Client: The target is UPF0311 protein DEM27_11735 from Hyphomicrobiales: MTTADPRLSFVAELAVTIAEPYMIGNVGPGIREVIPITGGTVTGPRLNGIVLPGGADWCLTRPDGICDIWARYTLKTDDGVLISLVNAGTCGQDAEGNFVGKTVPQFEVEEGPYTWLRHGHFVGTLLTDAGGTLARARLYEVM

The starting nanobody, numbered sequentially, is: QVQLQESGGGLVQAGGSLRLSCAASGNSLSLNLLGWYRQAPGKEREFVAAIHRTGSSIYADSVKGRFTISRDNAKNTVYLQMNSLKPEDTAVYYCASLIFYYWGQGTQVTVSS

Co-folded model of the target and the binder:
């Protein structure tokens, strides 16, 4: 019997431009910020295009210091296909003390060349670029 | 880029108080949500408290009721008032920009029994 150990296939990096948060404040479970998404690029071996303006990350910072990530937005591929996604997960410290997001993206797309997004299983990482008002999401398919 | 400078640490007896300060500078996004983490010897760094530019704050359960976080936006300075200190509060305290990868150098707090 062969082992069923997963491996990761790199899909793309999303370089997402973001704007000043709308501050909702302390909503009970934590501090809510709504971080608008203004555009960006999608670059990778399996997916290429742009991030459309619109959408946001409804980020929640919890009392344990973990940030809940829930970002809803839309991609347009180089060949013109629209893909809706929710990239959700948590942001916390890694072993070196760096803040790193770990996410599970979910996609909606019409049947066609990107149908594999509807039935694949995906994970991602998320880092912010303080100098450029950018969030970099790297997406991987679990194989 | 983002700079964070802690001060105010020291030695204090159990039941006592200390006030930590953090002078912060950087772009507006990195200064929106600032806070404190702490790390005791042999333990993972843990969250203590955070405060948003608007004044909204959150606290770890272990410090709620004893610690108060505040900020002066004109000075970009964050304060942590620590009351009713316990030996378990002994740690290096780090000022942090919470959704960015910036930490200060840390300031030692030692609570003796």
């Amino acid at each position: 019997m062969t082992t069923a150990d997963p491996r990761l296939s790199f899909v793309a990096e999303l370089a997402v431009t973001i704007a000043e948060p709308y501050m909702i404040g302390n909503v009970g479970p934590g501090i809510r910020e709504v971080i608008p998404i203004t555009g960006g690029t999608v670059t990778g071996p399996r997916l290429n295009g742009i991030v459309l303006p619109g959408g946001a990350d409804w980020c929640l910072t919890r009392p344990d210091g973990i940030c809940d990530i829930w970002a809803r937005y839309t991609l347009k591929t180089d060949d013109g296909v629209l893909i809706s996604l929710v990239n959700a997960g948590t942001c916390g410290q890694d072993a070196e003390g760096n803040f790193v997001g770990k996410t599970v993206p979910q996609f909606e797309v019409e049947e066609g060349p990107y149908t594999w997004l509807r039935h694949g299983h995906f994970v991602g990482t998320l880092l912010t670029d303080a100098g450029g008002t950018l969030a970099r999401a790297r997406l991987y398919e679990v194989m | 880029q983002v700079q964070l400078q802690e001060s105010g640490g020291g030695l204090v007896q159990a039941g006592g108080s200390l006030r930590l300060s953090c002078a912060a500078s950087g772009n507006s996004l990195s200064l929106n949500l600032l806070g404190w983490y702490r790390q005791a010897p042999g333990k993972e760094r843990e969250f203590v408290a955070a405060i948003h530019r608007t004044g909204s704050s959150i606290y770890a359960d272990s410090v709620k009721g004893r610690f108060t976080i505040s900020r002066d936006n004109a000075k970009n300075t964050v304060y942590l008032q620590m009351n009713s200190l316990k030996p378990e509060d002994t740690a290096v305290y780090y000022c942090a920009s919470l959704i960015f990868y910036y930490w200060g150098q840390g300031t030692q707090v030692t609570v003796s029994s």

Consultant: All structures and outcomes here are computed predictions, not measurements.

Client: The binder's Asn32, in CDR1, grazes the target's Glu20, Pro21 and Glu33. Does arginine in its place weaken binding?

Consultant: No, predicted binding is stronger, making this the baseline. Arginine lies against the target's Pro21 and Met23 and forms a salt bridge with Glu33, so reach and positive charge probably both help.

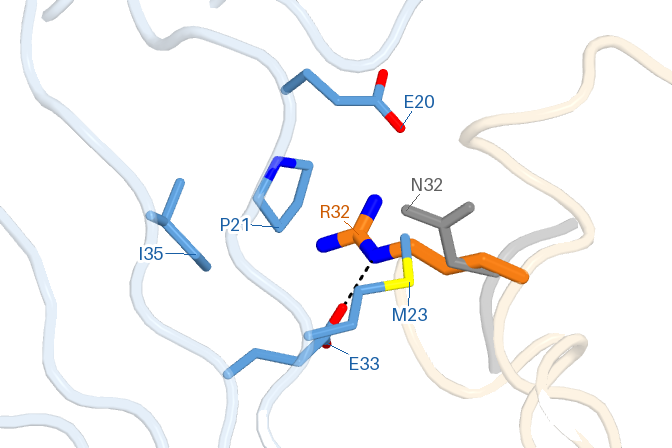
Arginine (orange) replaces Asn32 (gray) near the target's Glu20, Pro21, Met23 and Glu33 (blue). Only one of the repeated predictions is pictured each time, with dashes for its possible hydrogen bonds; only those that persist from model to model count as bonds in the text.

Client: Explain what lysine does in place of that salt-bridging Arg32.

Consultant: It greatly impairs predicted binding, leaving no reliable pose. Charge alone seems insufficient; arginine's flat, hydrogen-bonding guanidinium group may matter.

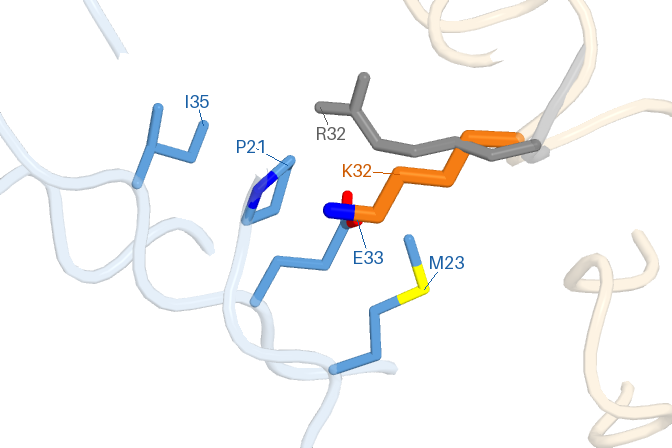
Lysine replaces Arg32, overlaid on the earlier pose, near the target's Pro21 and Glu33.

Client: Predict the consequence of glutamate in place of Leu29, asparagine in place of Ser57 and leucine in place of Ile99. The originals respectively touch the target's Glu20 and Pro21, hydrogen-bond to Asn26 through the backbone, and graze Glu33.

Consultant: Probably far weaker engagement, with no dependable pose. Glutamate might be repelled by the target's Glu20, but no substitution is isolated.

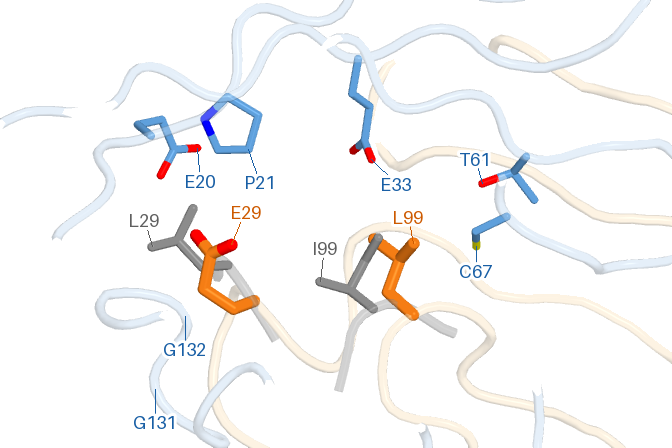
Glutamate replaces Leu29 and leucine Ile99, with the target's Glu20, Pro21 and Glu33.

Client: Leu98, in CDR3, brushes the target's Thr61. Does arginine in its place weaken binding?

Consultant: Yes, predicted binding is weaker, despite a new hydrogen bond to the target's Gly65 backbone. That may not repay the cost of taking a charge out of water.

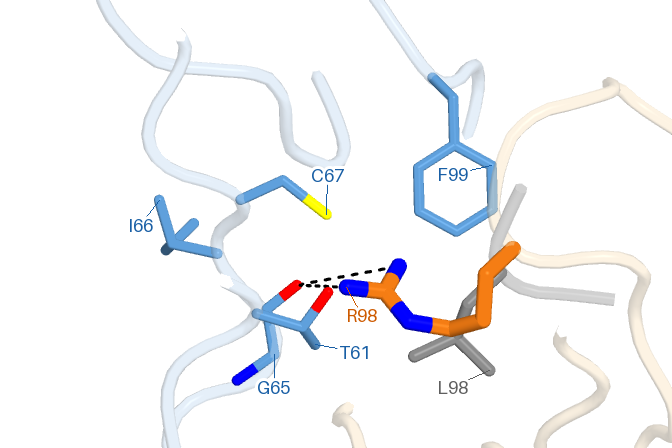
Arginine replaces Leu98 near the target's Thr61 and Gly65.

Client: Explain what arginine does in place of neighboring Ile99, which grazes the target's Glu33.

Consultant: It enhances predicted binding and joins the baseline. Arginine forms a salt bridge with the target's Glu33 and hydrogen-bonds to Thr61. Here the charge finds an acidic partner, which likely explains the gain.

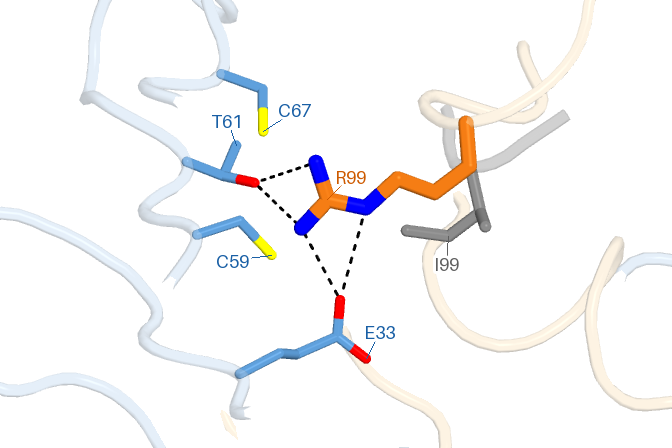
Arginine replaces Ile99 near the target's Glu33 and Thr61.

Client: Predict the effect of leucine in place of Ser57, methionine in place of Tyr59 and aspartate in place of Leu98. Ser57 bonds to the target's Asn26, Tyr59 skims Pro63, and Leu98 skims Thr61 and Phe99.

Consultant: Probably much weaker engagement. No trustworthy pose emerges, so contacts cannot show which substitution is responsible.

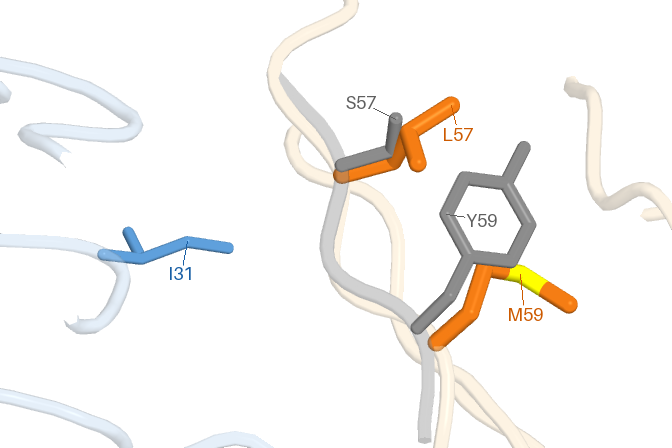
Leucine replaces Ser57 and methionine Tyr59, with the target's Ile31.

Client: Next come isoleucine in place of Ser56, asparagine in place of Ser57 and phenylalanine in place of Tyr101. The serines meet the target's Gly25 and Asn26; the tyrosine touches Asn98, Phe99 and Leu127 and hydrogen-bonds to Phe99's backbone. Is this variant weaker?

Consultant: Yes, far weaker in prediction. Isoleucine adds contact with the target's Asn26 and asparagine keeps the backbone bond, but phenylalanine loses Leu127 and the bond to Phe99. The binder's Trp103 also loses its bond to the target's Gly97. These losses may contribute, though the substitutions cannot be separated.

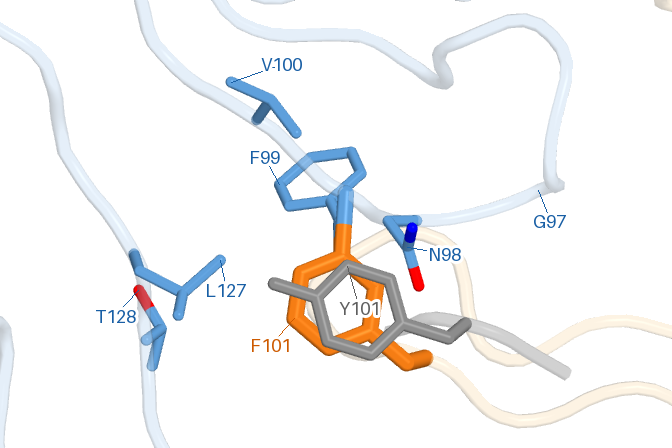
Phenylalanine replaces Tyr101 near the target's Asn98, Phe99 and Leu127.

Client: Explain the effect of isoleucine in place of Leu31, serine in place of Thr54 and valine in place of Ile58. Leu31 has no steady contact, Thr54 touches the target's Met23, and Ile58 meets its Gly30, Ile31, Arg62 and Pro63.

Consultant: They enhance predicted binding, and all enter the baseline. Position 31 still lacks steady contact, serine only skims the target's Met23, and valine retains Ile31 and Pro63. The binder's His52 gains contact with the target's Glu33. Smaller side chains may let CDR2 settle better, but none earns individual credit.

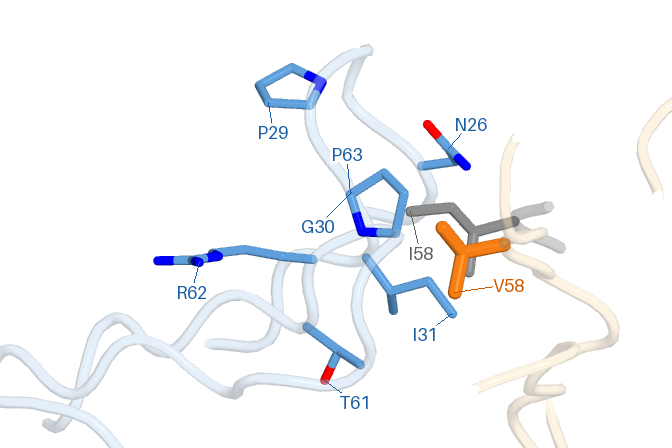
Valine replaces Ile58 near the target's Ile31 and Pro63.

Client: Arg99 now touches the target's Cys59 and Cys67 besides bonding to Glu33 and Thr61. Predict the consequence of proline in its place.

Consultant: Probably far weaker engagement, without a credible pose. Proline lacks the charge and reach for those interactions and may distort CDR3.

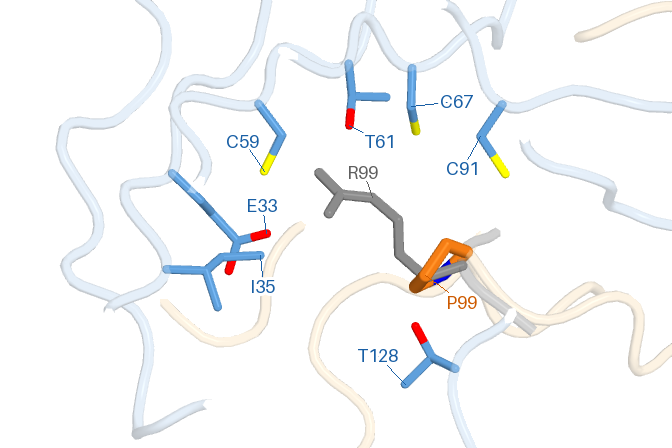
Proline replaces Arg99, overlaid on the earlier pose, near the target's Glu33, Cys59 and Cys67.

Client: Does glycine in place of Ser56, which rests against the target's Gly25, weaken binding?

Consultant: Yes, predicted binding falls sharply, and the pose becomes uncertain. Losing the side chain may remove a close fit or loosen CDR2.

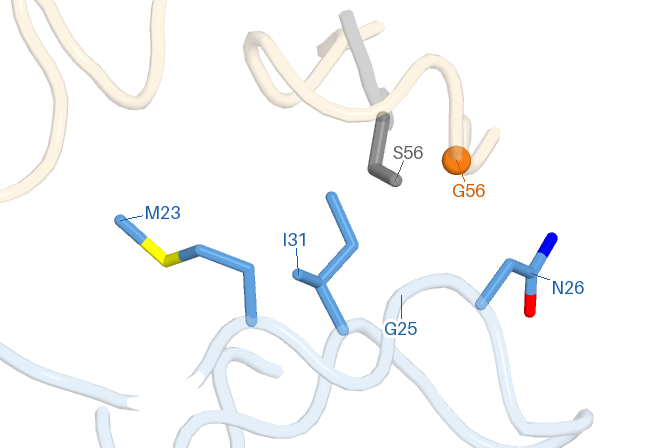
Glycine replaces Ser56 near the target's Gly25.

Client: Explain what aspartate does in place of that same Ser56, against the target's Gly25.

Consultant: It impairs predicted binding. Aspartate adds contact with the target's Asn26 and Ile31 and hydrogen-bonds to Asn26's backbone, while the binder's Leu29 loses the target's Gly132. Perhaps this spot suits a small, neutral side chain better than a charge.

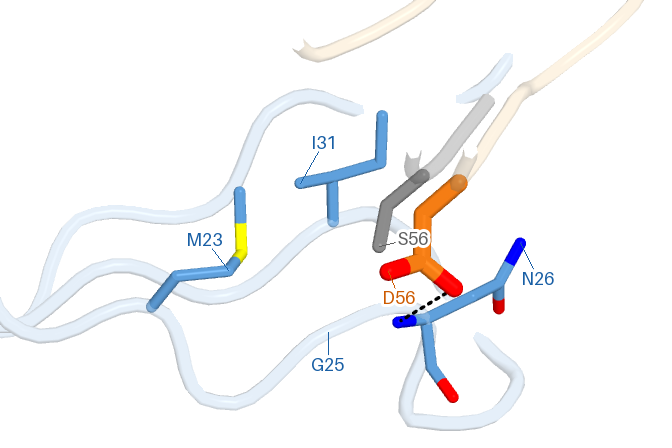
Aspartate replaces Ser56 near the target's Gly25, Asn26 and Ile31.

Client: Predict the consequence of isoleucine in place of Leu33, which lies against the target's Thr61.

Consultant: Probably much weaker engagement. Isoleucine only grazes the target's Thr61 and Glu33, and the binder's Tyr101 and Trp103 lose contacts around the target's Phe99. Branching nearer the backbone may spoil the fit and shift the binder.

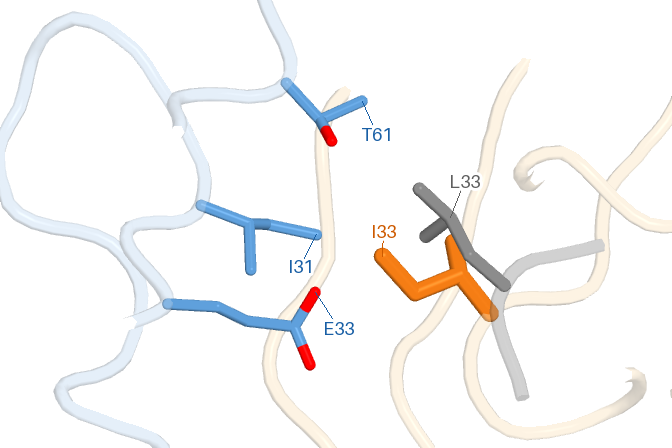
Isoleucine replaces Leu33 near the target's Glu33 and Thr61.

Client: Take phenylalanine in place of Leu33, glycine in place of Arg99 and leucine in place of Tyr101. The originals engage the target's Thr61, its Glu33 region and its Phe99 region, respectively. Is binding weaker?

Consultant: Yes, predicted binding is far weaker, in a different pose. Phenylalanine meets the target's Ile31, glycine skims Gly65, Ile66 and Gly92, and leucine has no steady contact. Losing several anchors together plausibly dislodges the binder.

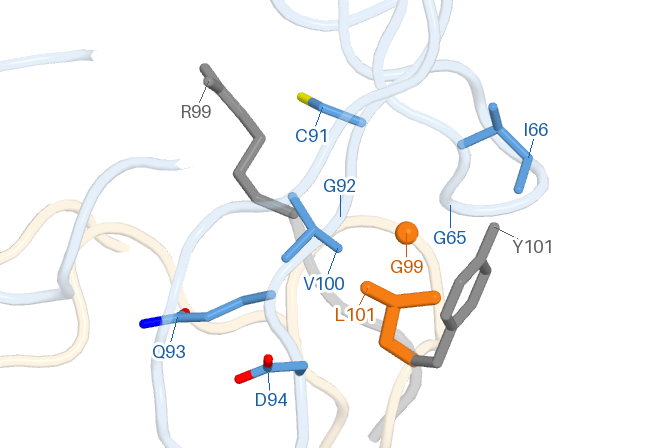
Glycine replaces Arg99 and leucine Tyr101, with the old binder overlaid on the new pose near the target's Gly65, Ile66 and Gly92.

Client: Explain what leucine alone does in place of Ser57, whose backbone bonds to the target's Asn26.

Consultant: It greatly impairs predicted binding. The backbone bond survives, though the binder's His52 loses its close fit against the target's Glu33. The contacts hardly explain so large a drop; a bulky, nonpolar side chain may disturb CDR2.

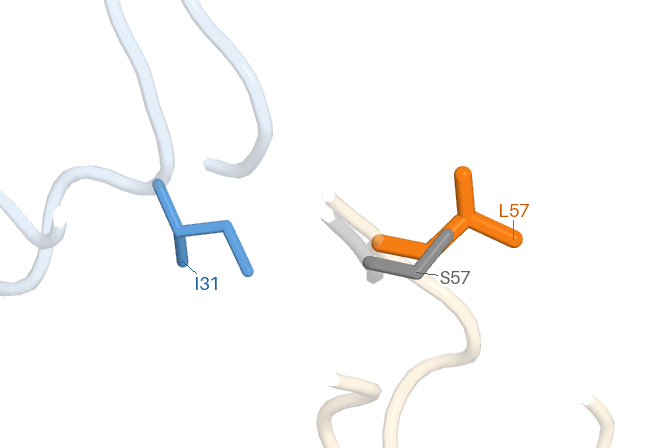
Leucine replaces Ser57, with the target's Ile31.

Client: Predict the consequence of restoring asparagine in place of Arg32, which touches the target's Pro21 and pairs with Glu33.

Consultant: Probably far weaker engagement. Asparagine hydrogen-bonds to the target's Glu20, but the salt bridge disappears. The binder's Arg99 and Tyr101 also lose contacts, suggesting that Arg32 helps position the wider interface.

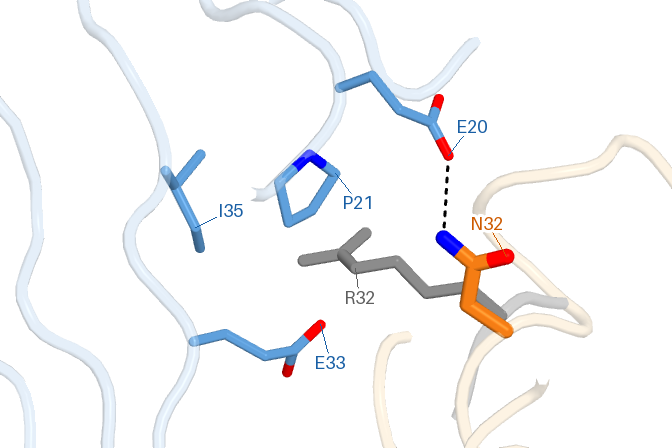
Asparagine replaces Arg32 near the target's Glu20, Pro21 and Glu33.

Client: Consider threonine in place of Ser57, leucine in place of Phe100 and serine in place of Tyr101. Ser57 bonds to the target's Asn26, Phe100 touches Thr128 and Gly132, and Tyr101 touches Asn98, Phe99 and Leu127. Is binding weaker?

Consultant: No, predicted binding is stronger, and this variant becomes the baseline. Threonine and leucine preserve their predecessors' contacts, while serine touches the target's Asn98 and hydrogen-bonds to Phe99's backbone. The binder's Arg99 trades the target's Glu33 and Thr61 for a salt bridge with Asp57. A less bulky CDR3 may sit better, but no substitution is isolated.

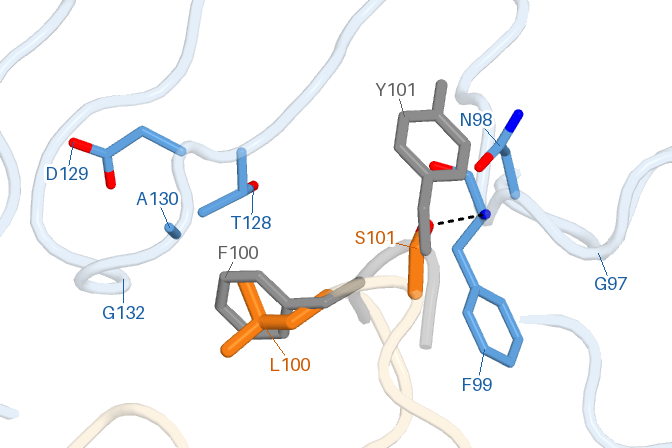
Leucine replaces Phe100 and serine Tyr101 near the target's Asn98, Phe99, Thr128 and Gly132.

Client: Which design is best overall?

Consultant: That last variant, with a confidently modelled interface and far better predicted binding than the start: QVQLQESGGGLVQAGGSLRLSCAASGNSLSIRLLGWYRQAPGKEREFVAAIHRSGSTVYADSVKGRFTISRDNAKNTVYLQMNSLKPEDTAVYYCASLRLSYWGQGTQVTVSS

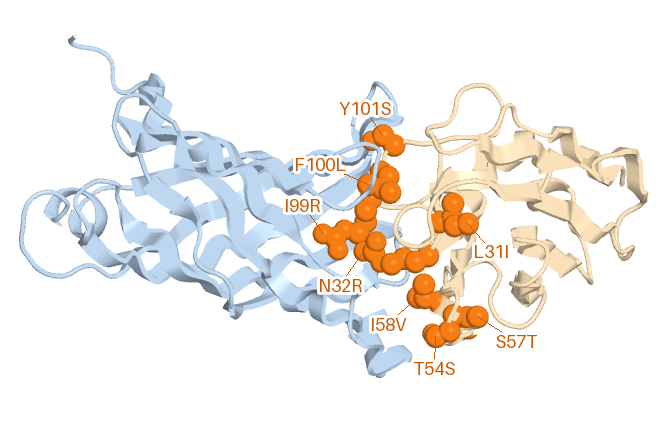
The final complex shows the target in pale blue, the binder in pale orange and substituted side chains as orange spheres.

Client: What does this target want from a binder?

Consultant: The predictions favor arginine at binder positions 32 and 99, reaching the target's acidic Glu33 and Asp57. They favor leucine at 33 against the target's Thr61, serine at 56 against Gly25, and a small polar residue at 57. Val58, Leu100 and Ser101 are supported only in combinations.

The binder's unchanged His52 and Arg53 bond to the target's Glu33 and Glu20, while framework Tyr37, Phe47 and Trp103 supply aromatic contacts around the target's Pro63 and Phe99.

In the binder, the predictions argue against lysine or asparagine at 32, isoleucine at 33, glycine or aspartate at 56, leucine at 57, arginine at 98 and proline at 99. They favor positive charge where it meets an acidic partner, and an extra hydrogen bond does not guarantee improvement.